# Replacements in a nanobody designed against 2-iminobutanoate/2-iminopropanoate deaminase

The target was 2-iminobutanoate/2-iminopropanoate deaminase from Pseudomonadota.

Target sequence: MEFLNSGKVLPAGLPFSEAVRVGNFLYLSGQMGIVPGSTRLVPGGIREEAKQALMNIRTTLEAHGVTMRDVAKCTIMLADIGEWPVFNEVYKEFFEAPYPARSAFGANGLALGGRVEVECLVVVGAG

Starting nanobody (the binder), numbered sequentially: DVQLQASGGGSVQAGGSLRLSCVASQNIESFGSLGWYRQVPGSQRERVALILYGIILYAGSVEGRFTISRDNAKNSIYLQMNNLKPEDSAVYYCRAAGKYIYWGQGTQVTVSS

The predicted pose of the binder on its target:
């Protein structure tokens, strides 16, 4: 297994890696709408946090030589499931058909008091 | 710009009923999420009932007692609240969510024992 930490998004010293590579699979930590290099969420609620979270994912993927088109599965964690339509509008700015597999659900709370967290699984070289 | 106007709150005794209405300033068919939330002072706003992509969801504490509905022709969302309990006392807010989130101004519901 290869434990990957580019330093491009997550601040140093956290007790997890941004990604772990196992063969052709890249397992990403969930990403929140943080300002890169900090633990501070961008202002603006679900729309701005979703945009930043997806940008943070894109930055992480690029640092490891893959793209959003290599994403096979996303898990969407929402502080309020009622905000799912807002998330979906932002999501469509970052993905196009054929879309990754996806789960989405509401939680009783997210880290940092955030509105959304997105976790992706990438398959390298699958096309 | 969407405006939501909630009404129908009031005071009732436990076991009573109220019907909340929320009128939108524009067509509500474009919103993937329409619903009712409530808040007691000092607490976070909690979800009560949603119509989410046509699927109706209720908080467990109100299931079987509350009914959410919509009337697209009137740009309106309703919450029928039956068998009201003192713990249902709160300010109730309607919300429409699509590309943006729009909140109504609250309507107070007070249930006395």
């Amino acid at each position: 297994m290869e434990f990957l930490n580019s330093g491009k998004v997550l601040p140093a010293g956290l007790p997890f890696s941004e990604a772990v590579r196992v063969g052709n699979f890249l397992y990403l930590s969930g990403q929140m709408g943080i300002v890169p290099g900090s633990t501070r969420l961008v202002p603006g609620g679900i729309r701005e946090e979703a945009k930043q979270a997806l940008m943070n994912i894109r930055t992480t993927l690029e640092a490891h030589g893959v793209t959003m088109r290599d994403v096979a599965k996303c898990t969407i964690m929402l502080a309020d499931i009622g905000e799912w339509p807002v998330f979906n509008e932002v999501y469509k700015e970052f993905f196009e058909a054929p879309y990754p597999a996806r789960s989405a659900f509401g939680a009783n709370g997210l880290a940092l008091g955030g509105r959304v967290e997105v976790e992706c699984l990438v398959v390298v070289g699958a096309g | 710009d969407v405006q939501l106007q909630a009404s129908g709150g009031g005071s009732v005794q436990a076991g009573g009923s109220l019907r909340l209405s929320c009128v939108a300033s524009q067509n509500i068919e474009s919103f993937g999420s329409l619903g009712w939330y409530r808040q007691v002072p000092g607490s976070q706003r909690e979800r009560v009932a949603l119509i989410l992509y046509g699927i109706i969801l209720y908080a467990g504490s109100v299931e079987g007692r509350f009914t959410i509905s919509r009337d697209n022709a009137k740009n309106s969302i309703y919450l029928q609240m039956n068998n009201l309990k003192p713990e249902d006392s709160a300010v109730y807010y309607c919300r429409a969510a699509g590309k943006y989130i729009y909140w109504g101004q609250g309507t107070q519901v007070t249930v006395s024992s």

All structures were modelled, and the effects on binding are computed estimates that have not been tested experimentally.

## G32F and Y100R

Binder Gly32, in CDR1, grazed target Pro85, while Tyr100, in CDR3, lay against target Arg47. The predicted binding outcome for G32F and Y100R, with the starting design as the baseline, was a large loss. The variant had no reliable pose. Phenylalanine may have crowded the space around position 32, and the new arginine may have been repelled by target Arg47.

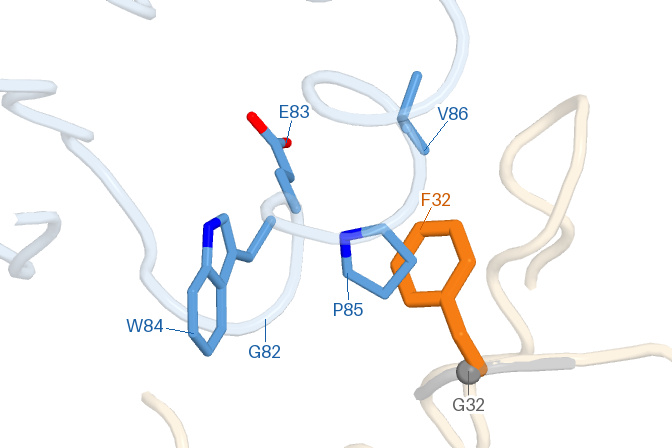
G32F laid onto the baseline pose near target Gly82 to Val86, with the old side chain gray, the new one orange and target residues blue. Each close-up shows one of several predicted models, with close polar atoms joined by dashes; the text follows the consensus of the predictions, so the two can differ.

## R95P, A97G and G98L

In the binder's CDR3, Arg95 formed salt bridges with target Asp80 and Glu83 and a hydrogen bond to the Gly82 backbone. Binder Ala97 touched the target lightly, and Gly98 shared a backbone hydrogen bond with target Val86. In this binder, R95P, A97G and G98L sharply reduced predicted binding. No dependable pose emerged. Proline cannot form arginine's salt bridges and could also have distorted the base of the loop.

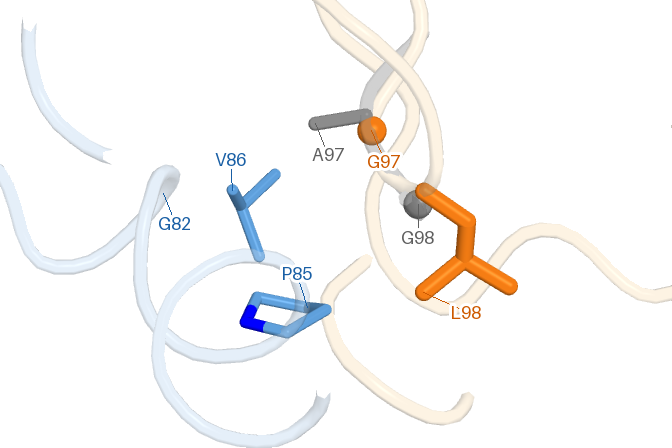
G98L and A97G beside target Gly82, Pro85 and Val86.

## S33V and L50K

Binder Ser33, in CDR1, hydrogen-bonded to the target's Gly82 backbone and rested on Pro85; Leu50, in CDR2, brushed target Ile81 and Gly82. Relative to the baseline, S33V and L50K greatly weakened the modelled association. The new contacts were uncertain. Branched valine may have fitted poorly so near the target backbone, and lysine may have lacked a partner for its charge.

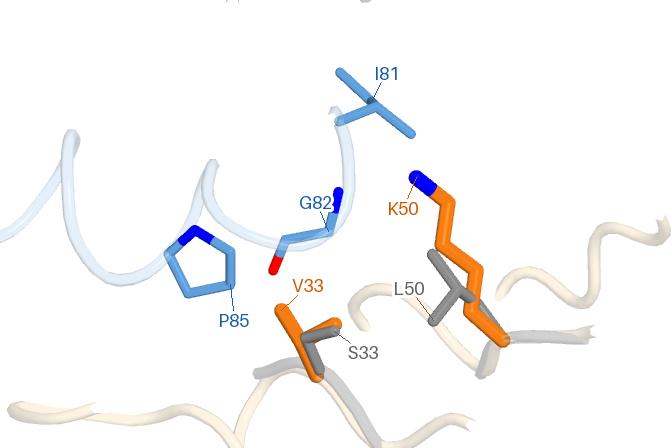
S33V and L50K laid onto the baseline pose, with target Ile81, Gly82 and Pro85.

## S33T and G98N

Binder Ser33 and Gly98 both hydrogen-bonded to the target backbone, at Gly82 and Val86 respectively. When S33T and G98N were introduced into the baseline, predicted binding declined steeply. The variant could not be placed with confidence. Threonine keeps a hydroxyl and asparagine keeps the backbone groups, so added bulk was a plausible cause.

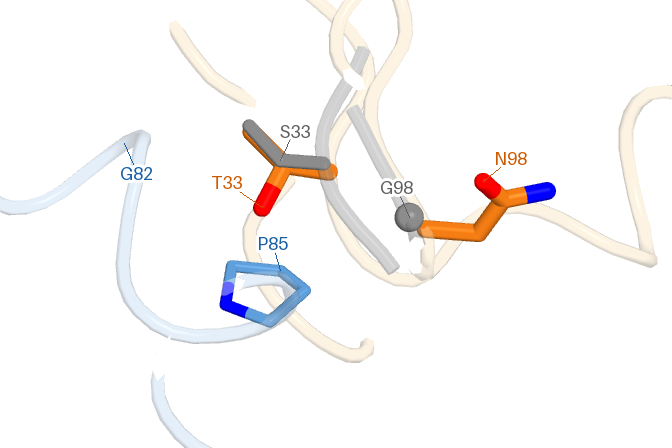
S33T and G98N near target Gly82 and Pro85.

## L52F, Y53F and Y100H

In the binder's CDR2, Leu52 covered target Ile81, Trp84 and Pro85, and Tyr53 met the latter two while hydrogen-bonding to target Asn88. Binder Tyr100 leaned on target Arg47. Computed binding after L52F, Y53F and Y100H was much weaker. No clear pose was found. Y53F removed the hydroxyl available to Asn88, and a rigid ring at 52 may have suited the nonpolar patch less well than leucine.

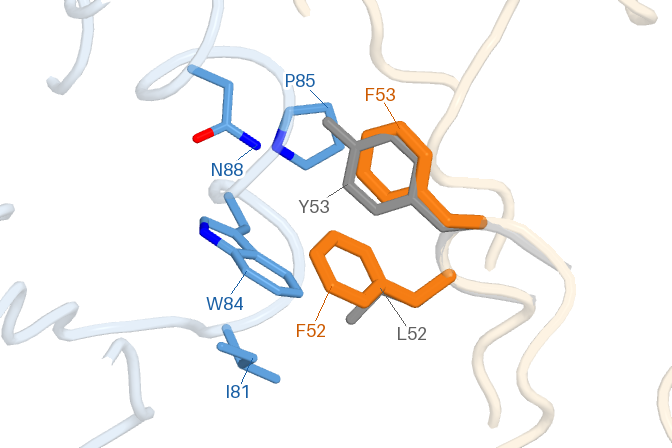
L52F and Y53F laid onto the baseline pose, with target Ile81, Trp84, Pro85 and Asn88.

## G32D and G98S

These replacements gave side chains to binder Gly32, beside target Pro85, and Gly98, bonded to the target's Val86 backbone. Applied to this binder, the pair was predicted to be highly detrimental. The bound arrangement remained uncertain. Glycine allows backbone angles that other residues resist, so either loop might have changed shape.

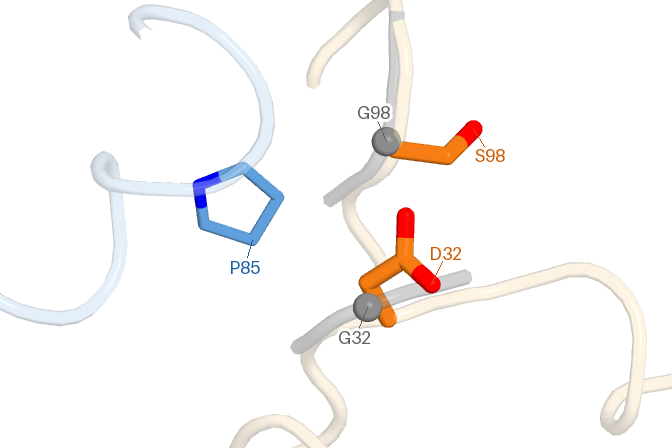
G98S and G32D with target Pro85.

## S33G and L52I

Binder Ser33 contacted target Gly82 and Pro85, and binder Leu52 sat on the patch of Ile81, Trp84 and Pro85. Against the baseline, the expected binding outcome for S33G and L52I was a loss. There was no trustworthy pose to inspect. Glycine may have left a gap at Pro85, and isoleucine, which branches nearer the backbone than leucine, may have matched the patch poorly.

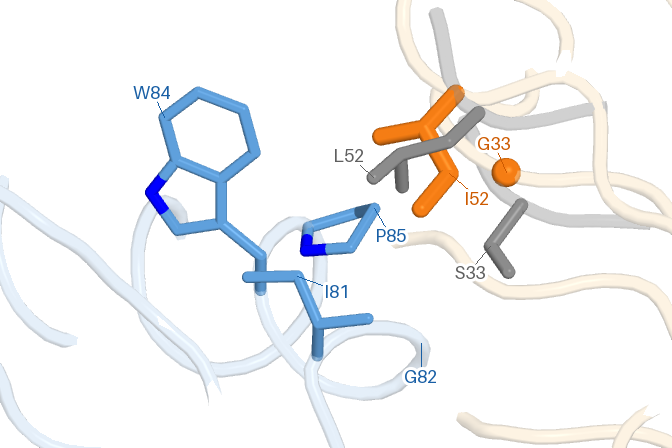
L52I and S33G beside target Ile81, Gly82, Trp84 and Pro85.

## L52Q, G98M and Y100F

Binder Leu52 lay on the nonpolar patch around target Trp84, while binder Gly98 and Tyr100 met target Val86 and Arg47 respectively. In this binder, L52Q, G98M and Y100F greatly reduced modelled binding. No reliable contacts could be assigned. Polar glutamine was probably a poor partner for the patch, and methionine may have been too long for position 98.

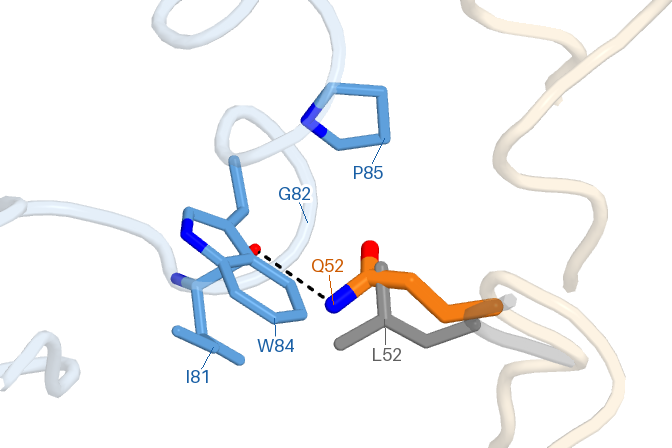
L52Q with target Ile81, Gly82, Trp84 and Pro85.

## L57Q and I101L

Binder Leu57, in CDR2, had no consistent target contact, whereas Ile101, in CDR3, rested against target Glu83 and Val86. Relative to the baseline, L57Q and I101L strengthened the predicted association, and both were carried forward. Leu101 kept those contacts and also reached target Ile46. Binder Gln57 grazed target Ile81, and binder Leu50 settled against target Gly82. Leucine's shape probably extended the nonpolar packing, although this variant did not separate the two replacements.

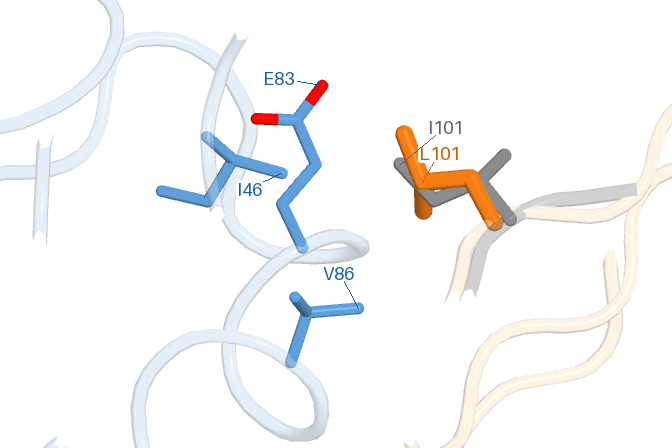
I101L with target Ile46, Glu83 and Val86.

## R95Q, A97V and Y100I

Binder Arg95 paired with target Asp80 and Glu83, Ala97 skimmed target Gly82, Pro85 and Val86, and Tyr100 met target Arg47. When R95Q, A97V and Y100I were introduced into the new baseline, predicted binding fell sharply. The pose was unresolved. Neutral glutamine cannot balance the acidic pair, a likely cost, and valine may have added crowding.

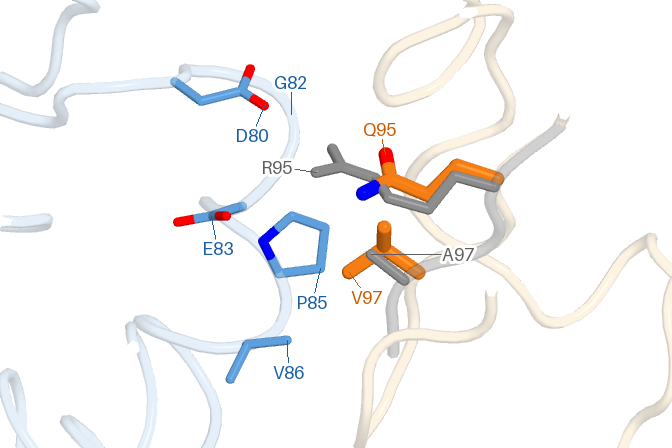
A97V and R95Q near target Asp80, Gly82, Glu83, Pro85 and Val86.

## Y53W and L101H

Binder Tyr53 lay on target Trp84 and Pro85 and bonded to Asn88; binder Leu101 contacted target Ile46, Glu83 and Val86. Expected binding after Y53W and L101H was far weaker. No convincing pose resulted. The larger tryptophan may have been unable to reproduce tyrosine's hydrogen bond, and histidine may have been too polar for Ile46 and Val86.

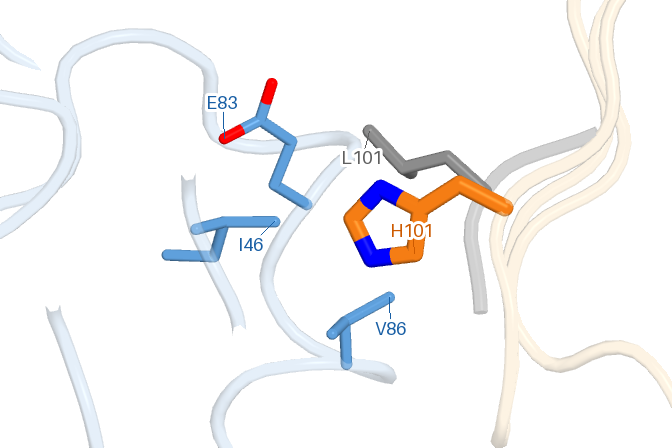
L101H laid onto the baseline pose, with target Ile46, Glu83 and Val86.

## K99G and L101I

Binder Lys99, in CDR3, hydrogen-bonded through its backbone to target Arg47, and Leu101 touched target Ile46, Glu83 and Val86. Applied together, K99G and L101I were predicted to be detrimental to binding. Gly99 kept the backbone bond, but Ile101 no longer reached Ile46, and binder Arg95 lost its salt bridge to target Glu83. This supported a preference for leucine at 101, although glycine could also have loosened the loop.

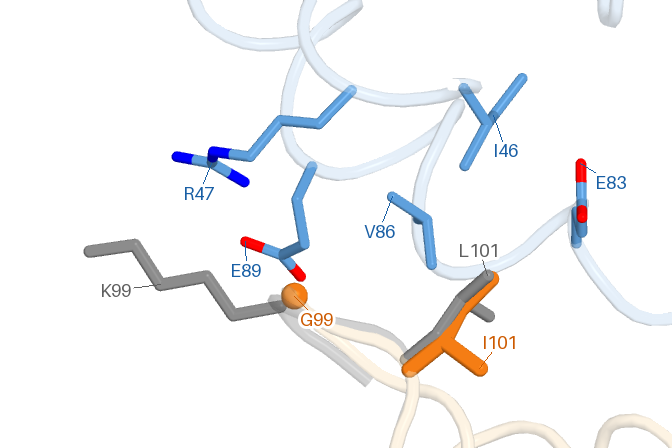
L101I and K99G with target Ile46, Arg47, Glu83, Val86 and Glu89.

## S33A, I55S and G98A

Binder Ser33 lay against target Gly82 and Pro85, hydrogen-bonding to the former, and binder Gly98 bonded to the target's Val86 backbone. Ile55, in CDR2, made no lasting contact. The predicted binding outcome for S33A, I55S and G98A, compared with the baseline, was a gain, and this variant became the baseline.

Ala33 gave up the hydrogen bond but kept the packing, Ala98 kept its backbone bond, and Ser55 still had no regular partner. Binder Leu52 regained the packing on target Ile81 seen in the starting design. Alanine may have been small enough for both sites while steadying CDR3 at 98, but no single replacement could be credited.

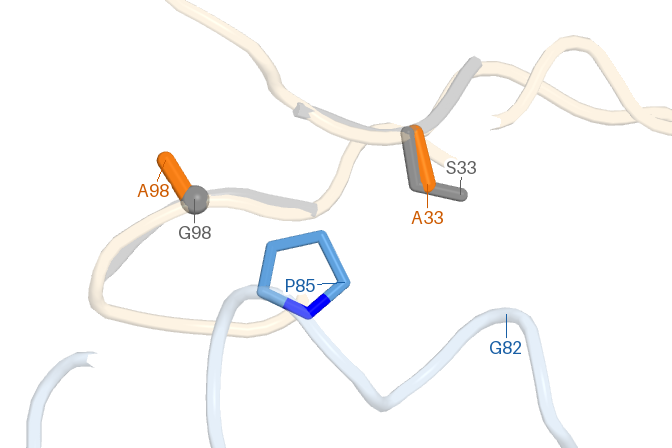
S33A and G98A beside target Gly82 and Pro85.

## G32S, Y53N and K99V

Binder Gly32 bordered target Pro85, and Tyr53 engaged target Trp84, Pro85 and Asn88. Binder Lys99 bonded to and lay against target Arg47, despite their like charges. In this binder, G32S, Y53N and K99V severely reduced computed binding. The pose was uncertain. Any relief of charge repulsion was apparently outweighed, perhaps by losing the tyrosine ring or the glycine.

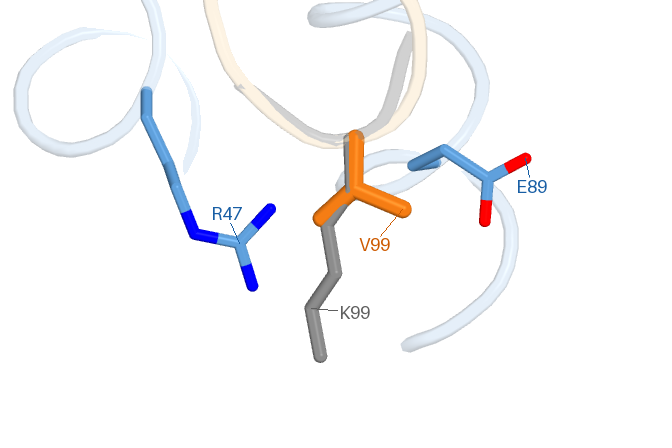
K99V laid onto the baseline pose near target Arg47 and Glu89.

## R95H, K99S and Y100F

Binder Arg95 held target Asp80, Glu83 and the Gly82 backbone, while binder Lys99 and Tyr100 both met target Arg47. Relative to the baseline, R95H, K99S and Y100F weakened the modelled association. His95 only grazed Gly82, and binder Ala33 lost its packing there. Ser99 kept the backbone bond to target Arg47, and Phe100 still rested against that residue. The missing salt bridges were the likeliest cause, since histidine is shorter than arginine and mostly neutral.

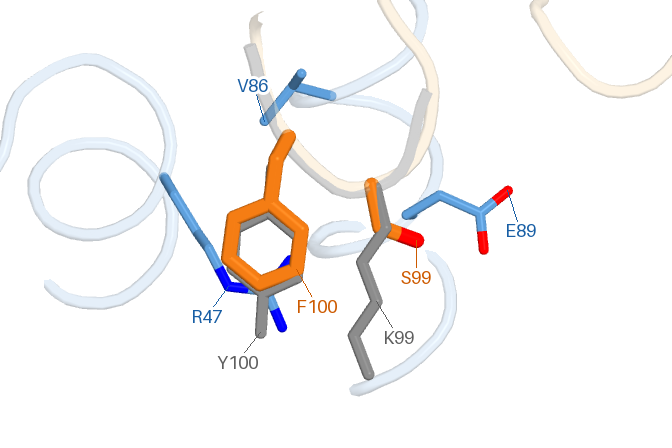
K99S and Y100F with target Arg47, Val86 and Glu89.

## G32M and L101V

Binder Gly32 made slight contact with target Pro85, and Leu101 spanned target Ile46, Glu83 and Val86. When G32M and L101V entered the baseline, predicted binding declined greatly. No pose was well supported. Valine may have been too short to reach Ile46, and methionine too bulky for position 32.

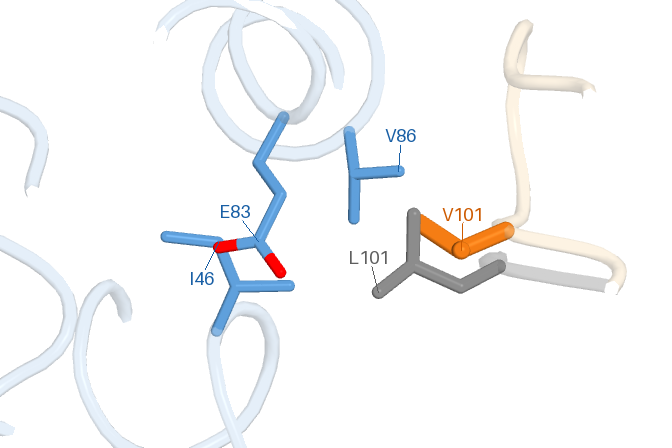
L101V beside target Ile46, Glu83 and Val86.

## G32R, L52F and L101Q

Binder Gly32 sat at the edge of target Pro85, Leu52 covered target Ile81, Trp84 and Pro85, and Leu101 met target Ile46, Glu83 and Val86. Modelled binding after G32R, L52F and L101Q was much weaker. The contacts could not be established. Two nonpolar contacts may have suffered at once, through bulk at 52 and polarity at 101, alongside the loss of glycine.

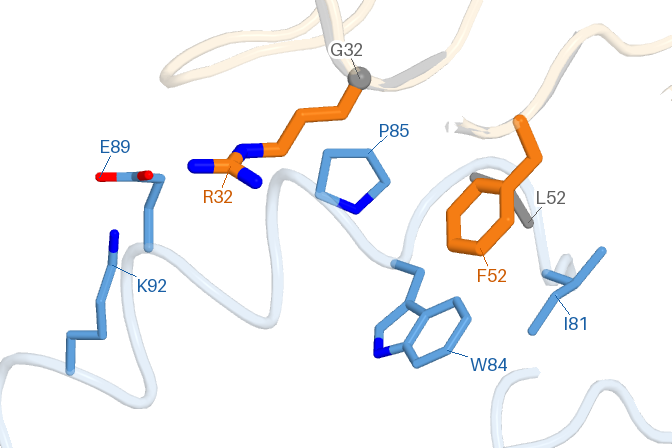
L52F and G32R laid onto the baseline pose, with target Ile81, Trp84, Pro85, Glu89 and Lys92.

## A33I and L101F

Binder Ala33 fitted against target Gly82 and Pro85, and Leu101 against target Ile46, Glu83 and Val86. Applied to this binder, A33I and L101F were predicted to be strongly detrimental. The variant lacked a credible pose. Both replacements were nonpolar but larger, suggesting that size and shape mattered at one or both sites.

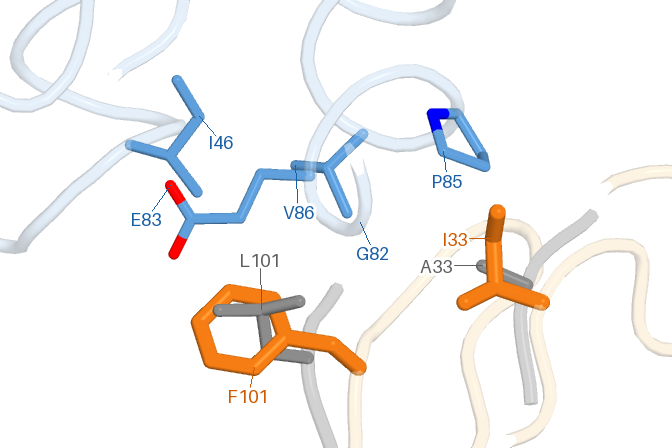
L101F and A33I with target Ile46, Gly82, Glu83, Pro85 and Val86.

## The resulting design and the target's preferences

The best design carried S33A, I55S, L57Q, G98A and I101L. It was predicted to bind far better than the starting nanobody, with moderate confidence in the modelled interface.

Final sequence: DVQLQASGGGSVQAGGSLRLSCVASQNIESFGALGWYRQVPGSQRERVALILYGSIQYAGSVEGRFTISRDNAKNSIYLQMNNLKPEDSAVYYCRAAAKYLYWGQGTQVTVSS

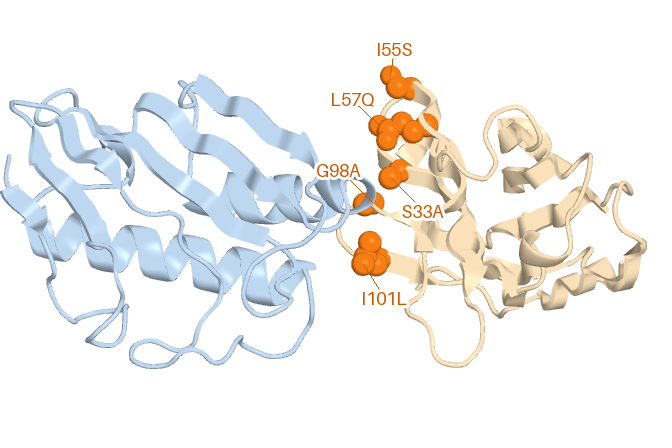
The whole final complex, with the target pale blue, the binder pale orange and the side chains that differ from the start as orange spheres.

The predictions favored positive charge opposite target Asp80 and Glu83. Binder Arg95 bridged both, while framework Arg47 and Tyr37, which were never replaced, gave Asp80 a salt bridge and a hydrogen bond. The target's nonpolar surfaces were best matched by binder Leu52 on Ile81, Trp84 and Pro85, by binder Tyr53, whose hydroxyl could also reach Asn88, and by binder Leu101 on Ile46 and Val86. Target Arg47 was met by the ring of binder Tyr100 and the backbone of Lys99.

Near target Gly82, Pro85 and Val86, the predictions favored very small binder residues: glycine at 32 and alanine at 33, 97 and 98. They argued against any tested side chain at 32, branching at 33, anything larger than alanine at 98, loss of charge at 95, and polar, aromatic or differently branched substitutes for the leucines at 52 and 101. Because every variant combined replacements, these preferences for individual positions remain inferences.